# Nanobody variants against a Bacillales cupin

The target was a cupin type-2 domain-containing protein from Bacillales.

Target sequence: MKRLLPFMSASDGKDAGGTAANDNVSAFYFEENGGIPNNPFLPVLIYHGVFKGRTDEIEKVFQKNNWGNNWVWTIFPYHHFHSNSHEVIAVRSGHAKVQLGGPQGKIFTISEGDCVLMPAGTGHKRIESGGGFAVTGGYPGGQDYDTQMRADETLRENIRKTGMPETDPVFGKNGPLFSYWTPEPGGKAG

Starting nanobody sequence: EVQLLESGGGEVQPGGSLRLSCAASGFTFPILVSSWYRQAPGKQREWVSTIFDDGGTMYAESVKGRFTISRDNAKNTLYLQMSSLRAEDTAVYYCAKASPGRLPKPFHPEGYDYWGQGTLVTVKP

The two are predicted to dock like this:
């Protein structure tokens, strides 16, 4: 029963006795708002500066950890989500303000070397950017993905059915993803 | 019926300039994403530039600083101003627009619902 609610919080993940990797990863939960469903079980993870000084390695690291179907572009300037896949992005250059978690979500400044892991359903939108902002994206197993702007029951079911990935996109099989993402009872691991 | 019609292509010397236009008609809904693509003989269709409904723009690295995407909403027309043209810019240029209920995947043409017939740009060797 201890997994009936959004379980992991940034305050719990910030235990001073945790590993150094946990000190560089923040977790944020978002409830549905403004037509954006978000993920009711899994938090967004921000890996602070994890590619700083090595952004030319982002695609190679994602592919090594089986987060494929990669691209290099920007984040769309309107709220959208993917109902059937998790998504990771890492900032290759420049900086941006991005709103995560829907129109009532939180605005983050991300910059070169930061990595953002979004569970299926997470709303995201670029508010502004500069310095030649570009990100590399990736998806578990290199799967194809949808792009949606408003939830319905079919899309919420897709989000619930999207299973756990096999690996953390940055750190592989034993990465921080698995400290924050836990399968719901009866759910499937990726 | 929705139609996109490109024009402004032609033959130009290296270093020259052209302005492409894409006239849109039959649209009854706002368009979020408009793009230019190009296809050289024997090559796959390649993304060139995108403009969003808020005015933001993106460019392929190969054209950045030489090409400018813009639009005139009153005329329902998308533009591509091309300058400092090179032989490798020779291609058929297509405009593409996504509908409000569809968003393109980054760089992937599959997310665009409307395409023009193309206009040929030839840059002499």
């Amino acid at each position: 029963m201890k997994r009936l609610l959004p379980f992991m919080s940034a305050s719990d993940g910030k235990d001073a006795g945790g590993t150094a990797a946990n000190d560089n990863v923040s977790a944020f939960y978002f409830e549905e708002n403004g037509g954006i469903p978000n993920n009711p079980f899994l938090p967004v993870l921000i890996y602070h500066g994890v590619f700083k000084g090595r952004t030319d390695e982002i695609e190679k690291v994602f592919q090594k950890n089986n987060w494929g179907n990669n691209w290099v572009w920007t984040i769309f300037p309107y709220h959208h989500f993917h109902s059937n896949s998790h998504e990771v992005i890492a900032v290759r250059s420049g900086h941006a303000k991005v709103q995560l978690g829907g129109p009532q979500g939180k605005i983050f400044t991300i910059s070169e070397g930061d990595c953002v892991l979004m569970p299926a359903g997470t709303g995201h939108k670029r508010i502004e950017s500069g310095g030649g902002f570009a990100v590399t994206g990736g998806y578990p197993g290199g799967q194809d993905y949808d792009t949606q702007m408003r939830a319905d029951e079919t899309l919420r079911e897709n989000i619930r059915k999207t299973g756990m990935p096999e690996t953390d996109p940055v750190f592989g099989k034993n990465g921080p993803l698995f400290s924050y993402w836990t399968p719901e009872p009866g759910g499937k691991a990726g | 019926e929705v139609q996109l019609l490109e024009s402004g292509g032609g033959e130009v010397q290296p270093g020259g300039s052209l302005r492409l236009s894409c006239a849109a008609s039959g649209f009854t809904f706002p368009i979020l994403v408009s793009s230019w693509y190009r296809q050289a003989p024997g090559k796959q269709r390649e993304w060139v530039s995108t403009i969003f409904d808020d005015g933001g723009t993106m460019y392929a690295e190969s054209v950045k600083g030489r090409f400018t995407i813009s639009r005139d909403n009153a005329k329902n027309t998308l533009y591509l101003q091309m300058s400092s043209l090179r032989a490798e810019d020779t291609a058929v240029y297509y405009c593409a627009k996504a509908s409000p209920g569809r968003l393109p995947k980054p760089f992937h043409p599959e997310g665009y619902d409307y395409w023009g017939q193309g206009t040929l740009v030839t840059v002499k060797p």

All structures and effects on binding described here were computed, so they are presumably reasonable estimates, but none was measured.

## CDR1 and the CDR3 loop

The first trial made V33S in the binder's CDR1 (numbered sequentially along the chain), where Val33 had no consistent contact with the target. Following this replacement, the complex showed greatly impaired predicted binding, and the starting design was kept. The variant could not be placed reliably on the target. The contacts did not explain this, though valine may have supported neighbouring binder residues in a way that small, polar serine could not.

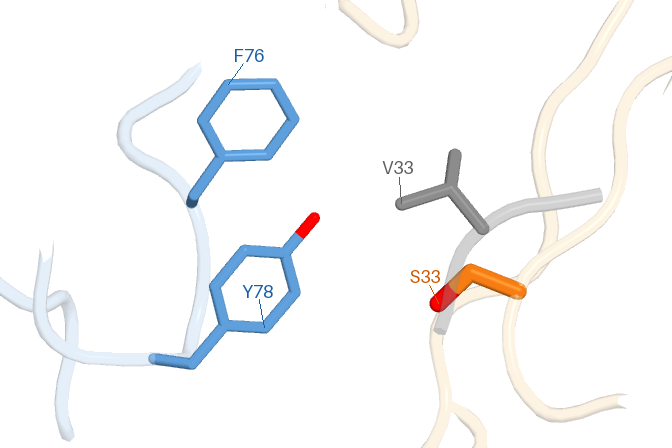
V33S is overlaid on the earlier pose, with the old side chain in gray, the new one in orange, and target Phe76 and Tyr78 in blue. Only one of the repeated predictions is pictured each time, with dashes for its possible hydrogen bonds; the text goes by what most predictions agree on, which may be fewer bonds.

The next trial combined L103P and H108R in CDR3. Leu103 lay against target Tyr78, His80, Thr147 and Met149, while His108 only grazed target Asn69. Under these replacements, modelled binding was far worse, and no dependable pose emerged. Proline probably could not fill the space that leucine had occupied, although the two effects were not separated.

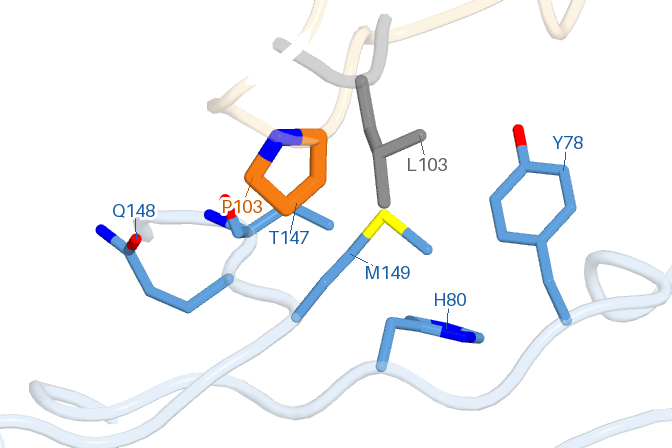
L103P is shown on the earlier pose among target Tyr78, His80, Thr147 and Met149.

The P104M variant, also built from the starting design, replaced a CDR3 proline that rested on target Phe76. It was predicted to be much the weaker binder and had no well-defined position on the target. Proline restricts the backbone while offering a compact surface to an aromatic ring, and a long, flexible methionine presumably did neither.

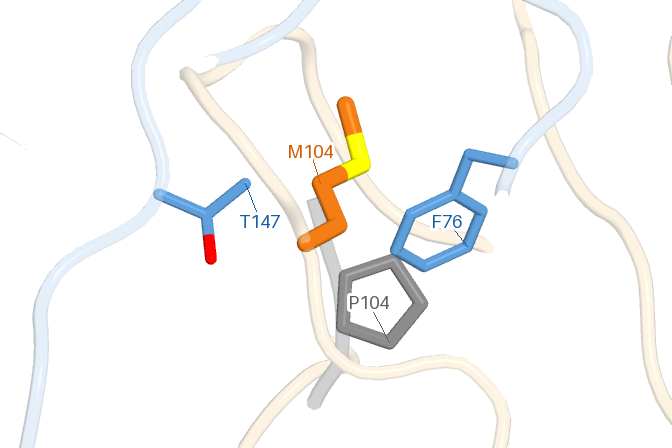
P104M is overlaid on the earlier pose near target Phe76 and Thr147.

P104Y and F107Y put two tyrosines into CDR3, where Pro104 had touched target Phe76 and Phe107 had touched target Val72 and Trp73. Following these replacements, predicted binding was severely impaired, with no trustworthy pose. A bulky ring at 104 may have distorted the loop, but the added hydroxyl at 107 could also have contributed.

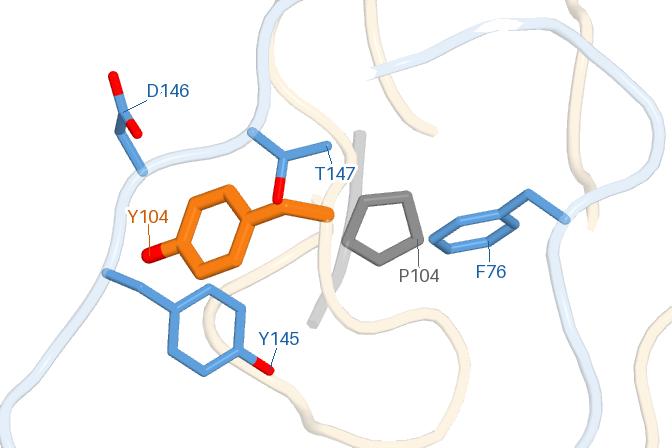
P104Y is shown on the earlier pose beside target Phe76, Tyr145, Asp146 and Thr147.

F107L alone exchanged the binder's ring against target Val72 and Trp73 for a smaller, branched side chain. Under this replacement, computed binding was far better, and the variant became the best design so far. Leu107 kept the contact with Trp73 but not the one with Val72. Since less contact accompanied a better result, the rigid phenyl ring had probably fitted poorly, and leucine may have let the loop settle more comfortably.

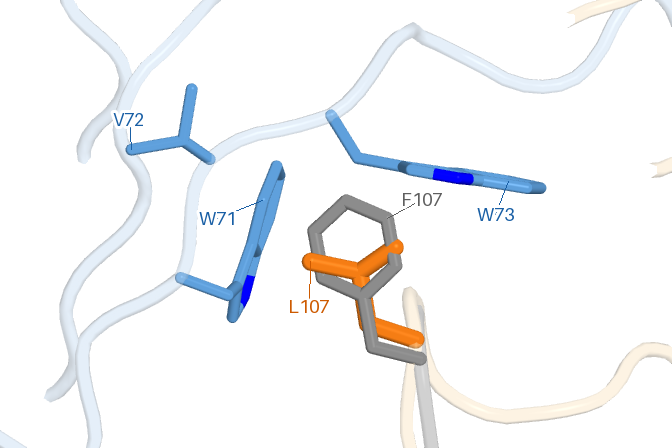
F107L is shown beside target Trp71, Val72 and Trp73.

## CDR2 and CDR3 around target Phe76 and Tyr78

With Leu107 carried forward, the next variant added D53S in CDR2 and P104V in CDR3. Asp53 lay against target Tyr78 and hydrogen-bonded to it, partly through backbone atoms, while Pro104 met target Phe76. The variant was expected to bind far more weakly than the best design so far, and its placement was uncertain. Serine may have been too short to preserve the hydrogen bonding, or valine may have failed to hold the loop as proline did.

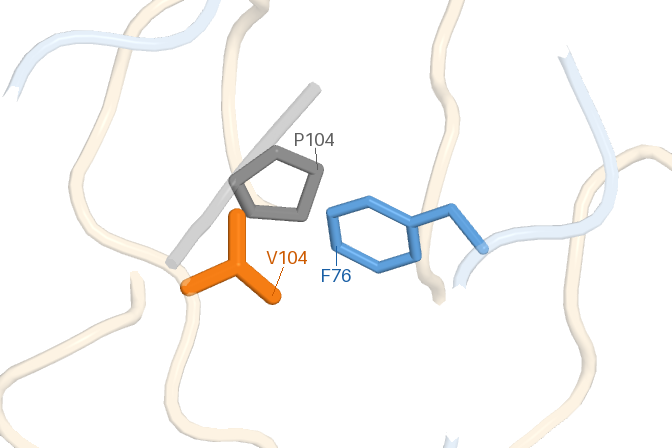
P104V is shown next to target Phe76.

F52V and L107Y removed a ring from CDR2 and returned one to CDR3. Phe52 had covered target Trp73, Thr74, Phe76 and Pro77, and Leu107 had touched Trp73. Following the pair, the complex showed much poorer predicted binding and no reliable arrangement. Valine probably left much of that largely nonpolar patch uncovered, and tyrosine may have brought back the poor fit suspected for Phe107.

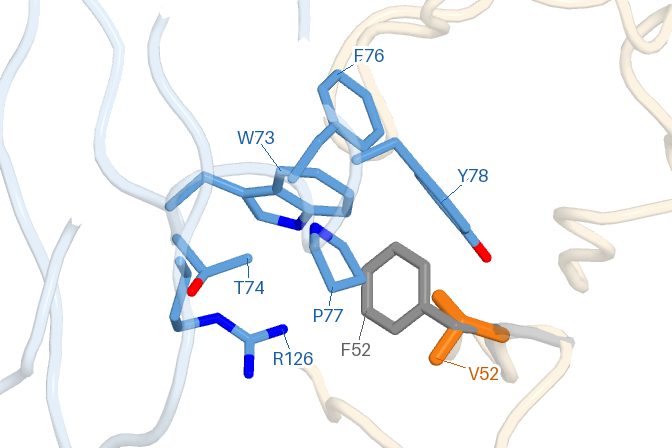
F52V is overlaid on the earlier pose by target Trp73, Thr74, Phe76, Pro77 and Tyr78.

Another trial paired F52Y with L103I. Binder Phe52 sat on the same patch, and Leu103 was nestled among target Phe76, Tyr78, His80, Thr147 and Met149. Under these replacements, modelled binding was far worse, and new contacts could not be assigned with confidence. An added hydroxyl and a shifted branch point are small changes, which suggested that at least one of these sites was very sensitive to side-chain shape or polarity.

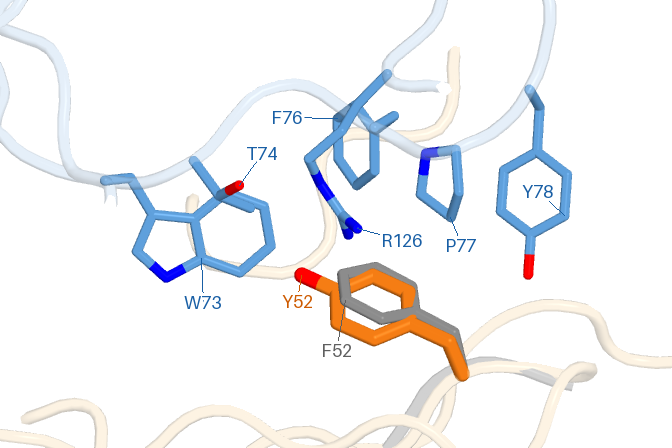
F52Y is shown on the earlier pose with target Trp73, Thr74, Phe76, Pro77 and Tyr78.

## Target Asn69 to Thr74 and nearby Asp144

The F29G and H108R variant was built from the best design so far, in which neither Phe29 of CDR1 nor His108 of CDR3 touched the target steadily. It was predicted to be the stronger binder, and both replacements were carried forward. Gly29 still made no steady contact, but Arg108 formed a hydrogen bond to target Asn69 and a salt bridge with target Asp144. Arginine's reach and positive charge offered the likelier explanation, though F29G was not tested separately. The result also pointed to L103P as the probable liability in the earlier pairing with H108R.

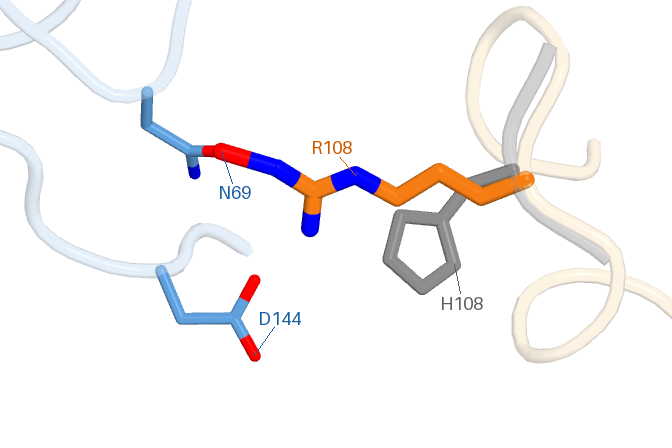
H108R is shown with target Asn69 and Asp144.

M58V in CDR2 came together with L107Q in CDR3. Met58 had rested on target Trp73 and Thr74, and Leu107 on Trp73. Following these replacements, the complex showed improved predicted binding, and this became the best design so far. Val58 touched only Thr74. Gln107 lay against Val72 and Trp73 and hydrogen-bonded to the Val72 backbone, while binder Arg108 gained a hydrogen bond to the backbone of target Asn70. Glutamine plausibly suited this strand because its methylene groups could pack while its amide met an available backbone group, but M58V may have shared the credit.

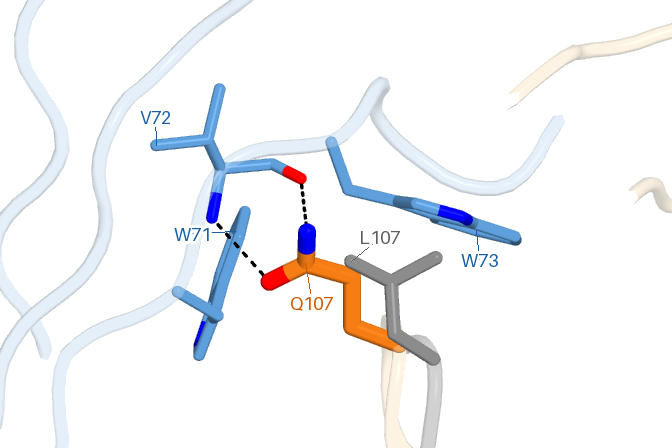
L107Q is shown alongside target Trp71, Val72 and Trp73.

## The surface around target Phe76, Pro77 and Tyr78

D53F and P104N replaced the binder aspartate that hydrogen-bonded to target Tyr78 and the proline that lay on target Phe76. Under this pair, computed binding was far worse, without a credible pose. Phenylalanine has no side-chain hydrogen-bonding group and asparagine lacks proline's nonpolar ring, so either could have been responsible.

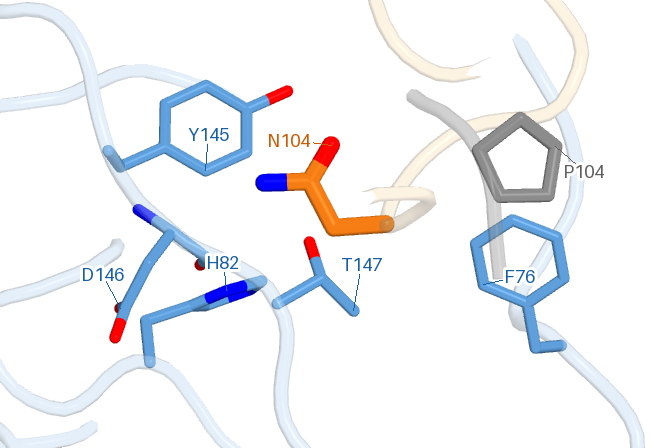
P104N is overlaid on the earlier pose near target Phe76, His82, Tyr145 and Thr147.

The L103M and P104W variant altered adjacent CDR3 residues that both touched target Phe76, with Leu103 also reaching Tyr78, His80, Thr147 and Met149. It was predicted to be by far the weaker binder. Met103 made no stable contact, Trp104 only brushed target Thr147, and the nanobody moved on the target. Binder Leu32 traded its backbone hydrogen bond to Tyr78 and its contact with Met149 for contacts with Phe76 and Pro77. Binder Phe52 lost Phe76, and binder Asp53 gained a salt bridge with target Arg126. The large indole may have pushed CDR3 out of place, at a cost that the new contacts apparently did not repay.

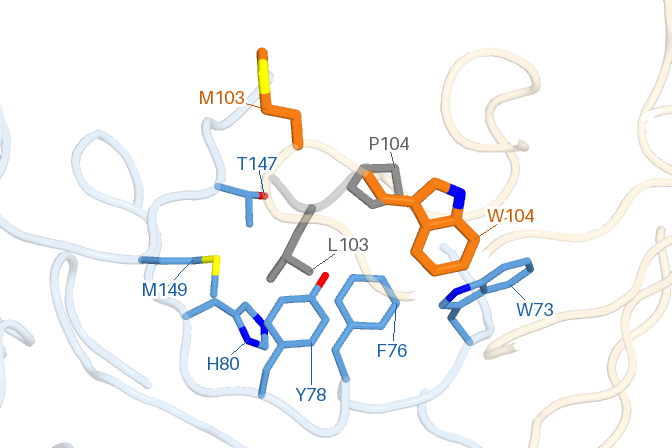
L103M and P104W are shown with target Phe76, Tyr78, His80, Thr147 and Met149.

D54E lengthened a CDR2 side chain that made only glancing contact with target Pro77 and Tyr78. Following this replacement, predicted binding was greatly impaired, and the binder had no convincing placement. The charge was unchanged, and the sparse contacts did not account for the loss. Aspartate may have stabilized the CDR2 turn itself.

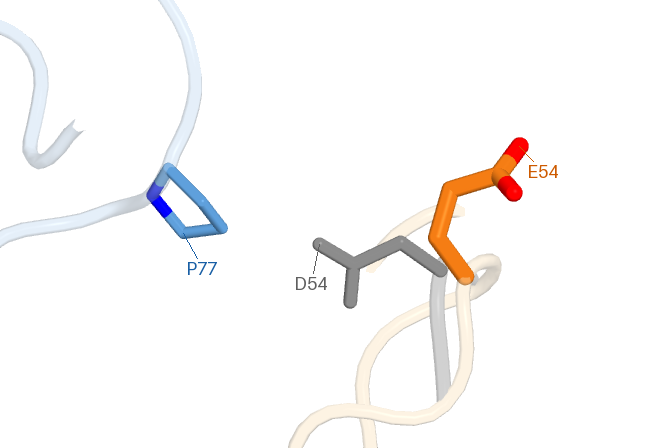
D54E is shown on the earlier pose beside target Pro77.

## The Trp73 and Met149 sides of the target site

T50N in CDR2 was paired with Q107M in CDR3. Thr50 leaned on target Trp73, and Gln107 touched Val72 and Trp73 while hydrogen-bonding to the Val72 backbone. Under these replacements, modelled binding was essentially unaffected, and neither was kept. Asn50 hardly reached Trp73. Met107 preserved the packing without the hydrogen bond, and binder Arg108 lost its bond to the target Asn70 backbone. Those bonds therefore seemed dispensable, and a nonaromatic side chain at 107 may have mattered more, although opposing effects of the two replacements could have cancelled.

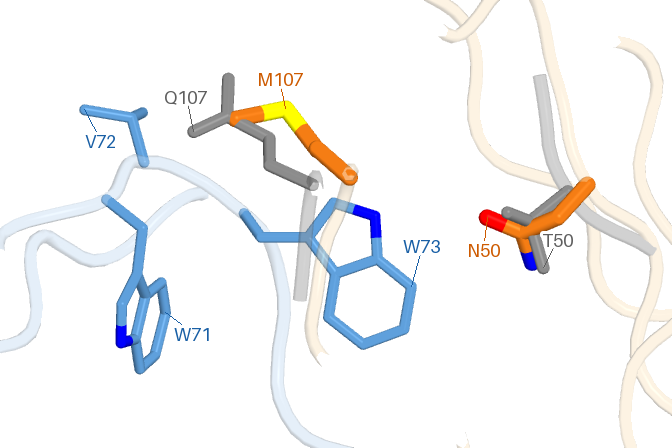
Q107M and T50N are shown around target Trp71, Val72 and Trp73.

The P30E and L103P variant was built from the same best design so far. Pro30 in CDR1 had no persistent target contact, whereas Leu103 spanned target Phe76, Tyr78, His80, Thr147 and Met149. The variant was expected to be the weaker binder. Pro103 retained only Phe76 and Tyr78, Glu30 made no steady contact, and the binding position changed. Binder Leu32 again left Met149 and its Tyr78 hydrogen bond for Phe76 and Pro77, while binder Val33 gained target Trp73 and binder Phe52 lost Pro77. As in the earlier L103P trial, proline was probably too short for this site, though it was never tested alone.

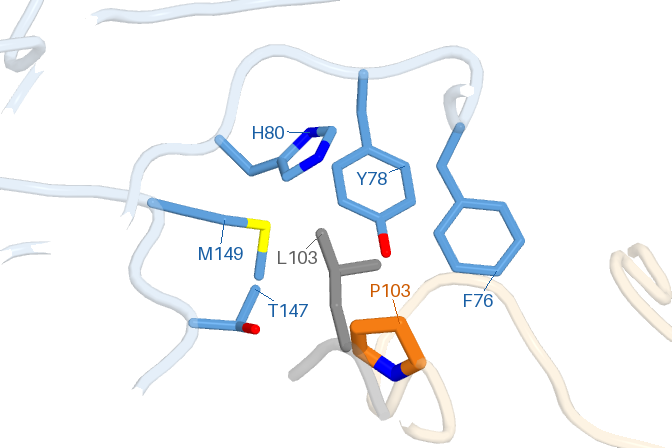
L103P is shown among target Phe76, Tyr78, His80, Thr147 and Met149.

G101S and P106L both fell in CDR3. Gly101 skimmed target Met149, and Pro106 sat against the rings of target Trp71, Trp73 and Phe76. Following these replacements, the complex showed severely impaired predicted binding, and no pose could be trusted. Glycine permits unusual backbone angles and proline restricts them, so either change might have reshaped the loop. Leucine may also have been too large for the aromatic cluster.

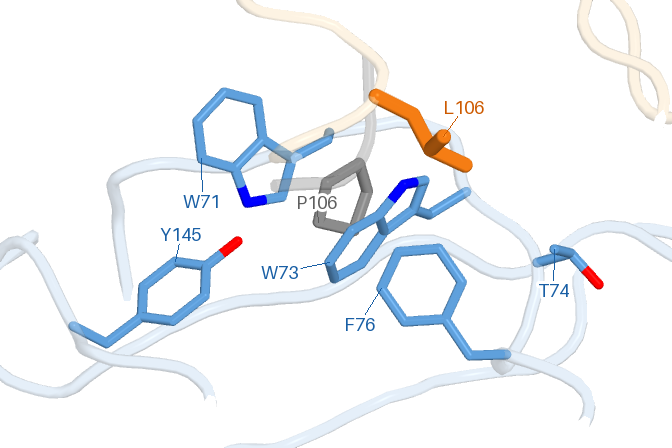
P106L is shown with target Trp71, Trp73, Phe76 and Tyr145.

## The whole interface

The best design overall carried F29G, M58V, F107Q and H108R relative to the start. It was predicted to bind far better than the starting nanobody, and its interface was modelled with confidence.

Final nanobody sequence: EVQLLESGGGEVQPGGSLRLSCAASGFTGPILVSSWYRQAPGKQREWVSTIFDDGGTVYAESVKGRFTISRDNAKNTLYLQMSSLRAEDTAVYYCAKASPGRLPKPQRPEGYDYWGQGTLVTVKP

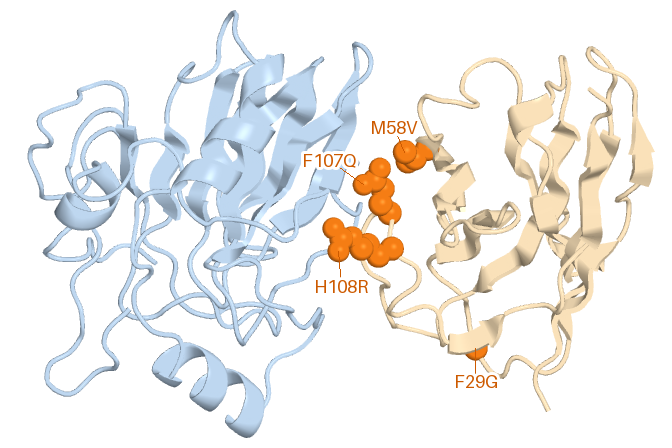
The final complex is shown with the target in pale blue, the binder in pale orange, and the side chains that differ from the start as orange spheres.

The predictions favored a binder that fitted nonpolar side chains closely against the target's aromatic Trp71, Trp73, Phe76 and Tyr78. In CDR3, this meant leucine at 103, reaching across to target Met149, and compact prolines at 104 and 106. In CDR2, it meant phenylalanine at 52, with aspartate at 53 to hydrogen-bond to target Tyr78. Binder Leu32, Val33, Trp47, Thr50 and Val58 completed the packing.

Around that core, the predictions favored a nonaromatic side chain at binder position 107, with glutamine retained and methionine comparable in the one pairing tried. They also favored long, positively charged residues near target Asn69 and Asp144. In the final design, binder Lys105 formed the salt bridge with Asp144 and hydrogen-bonded to the Tyr145 backbone, while Arg108 bonded to Asn69 and the Asn70 backbone.

The predictions disfavored aromatic rings at 107 and every variant that altered binder Phe52, Asp53, Gly101, Leu103, Pro104 or Pro106, although of these six only Pro104 was replaced alone. They also disfavored V33S and D54E, so having little direct contact with the target did not make a position safe to change.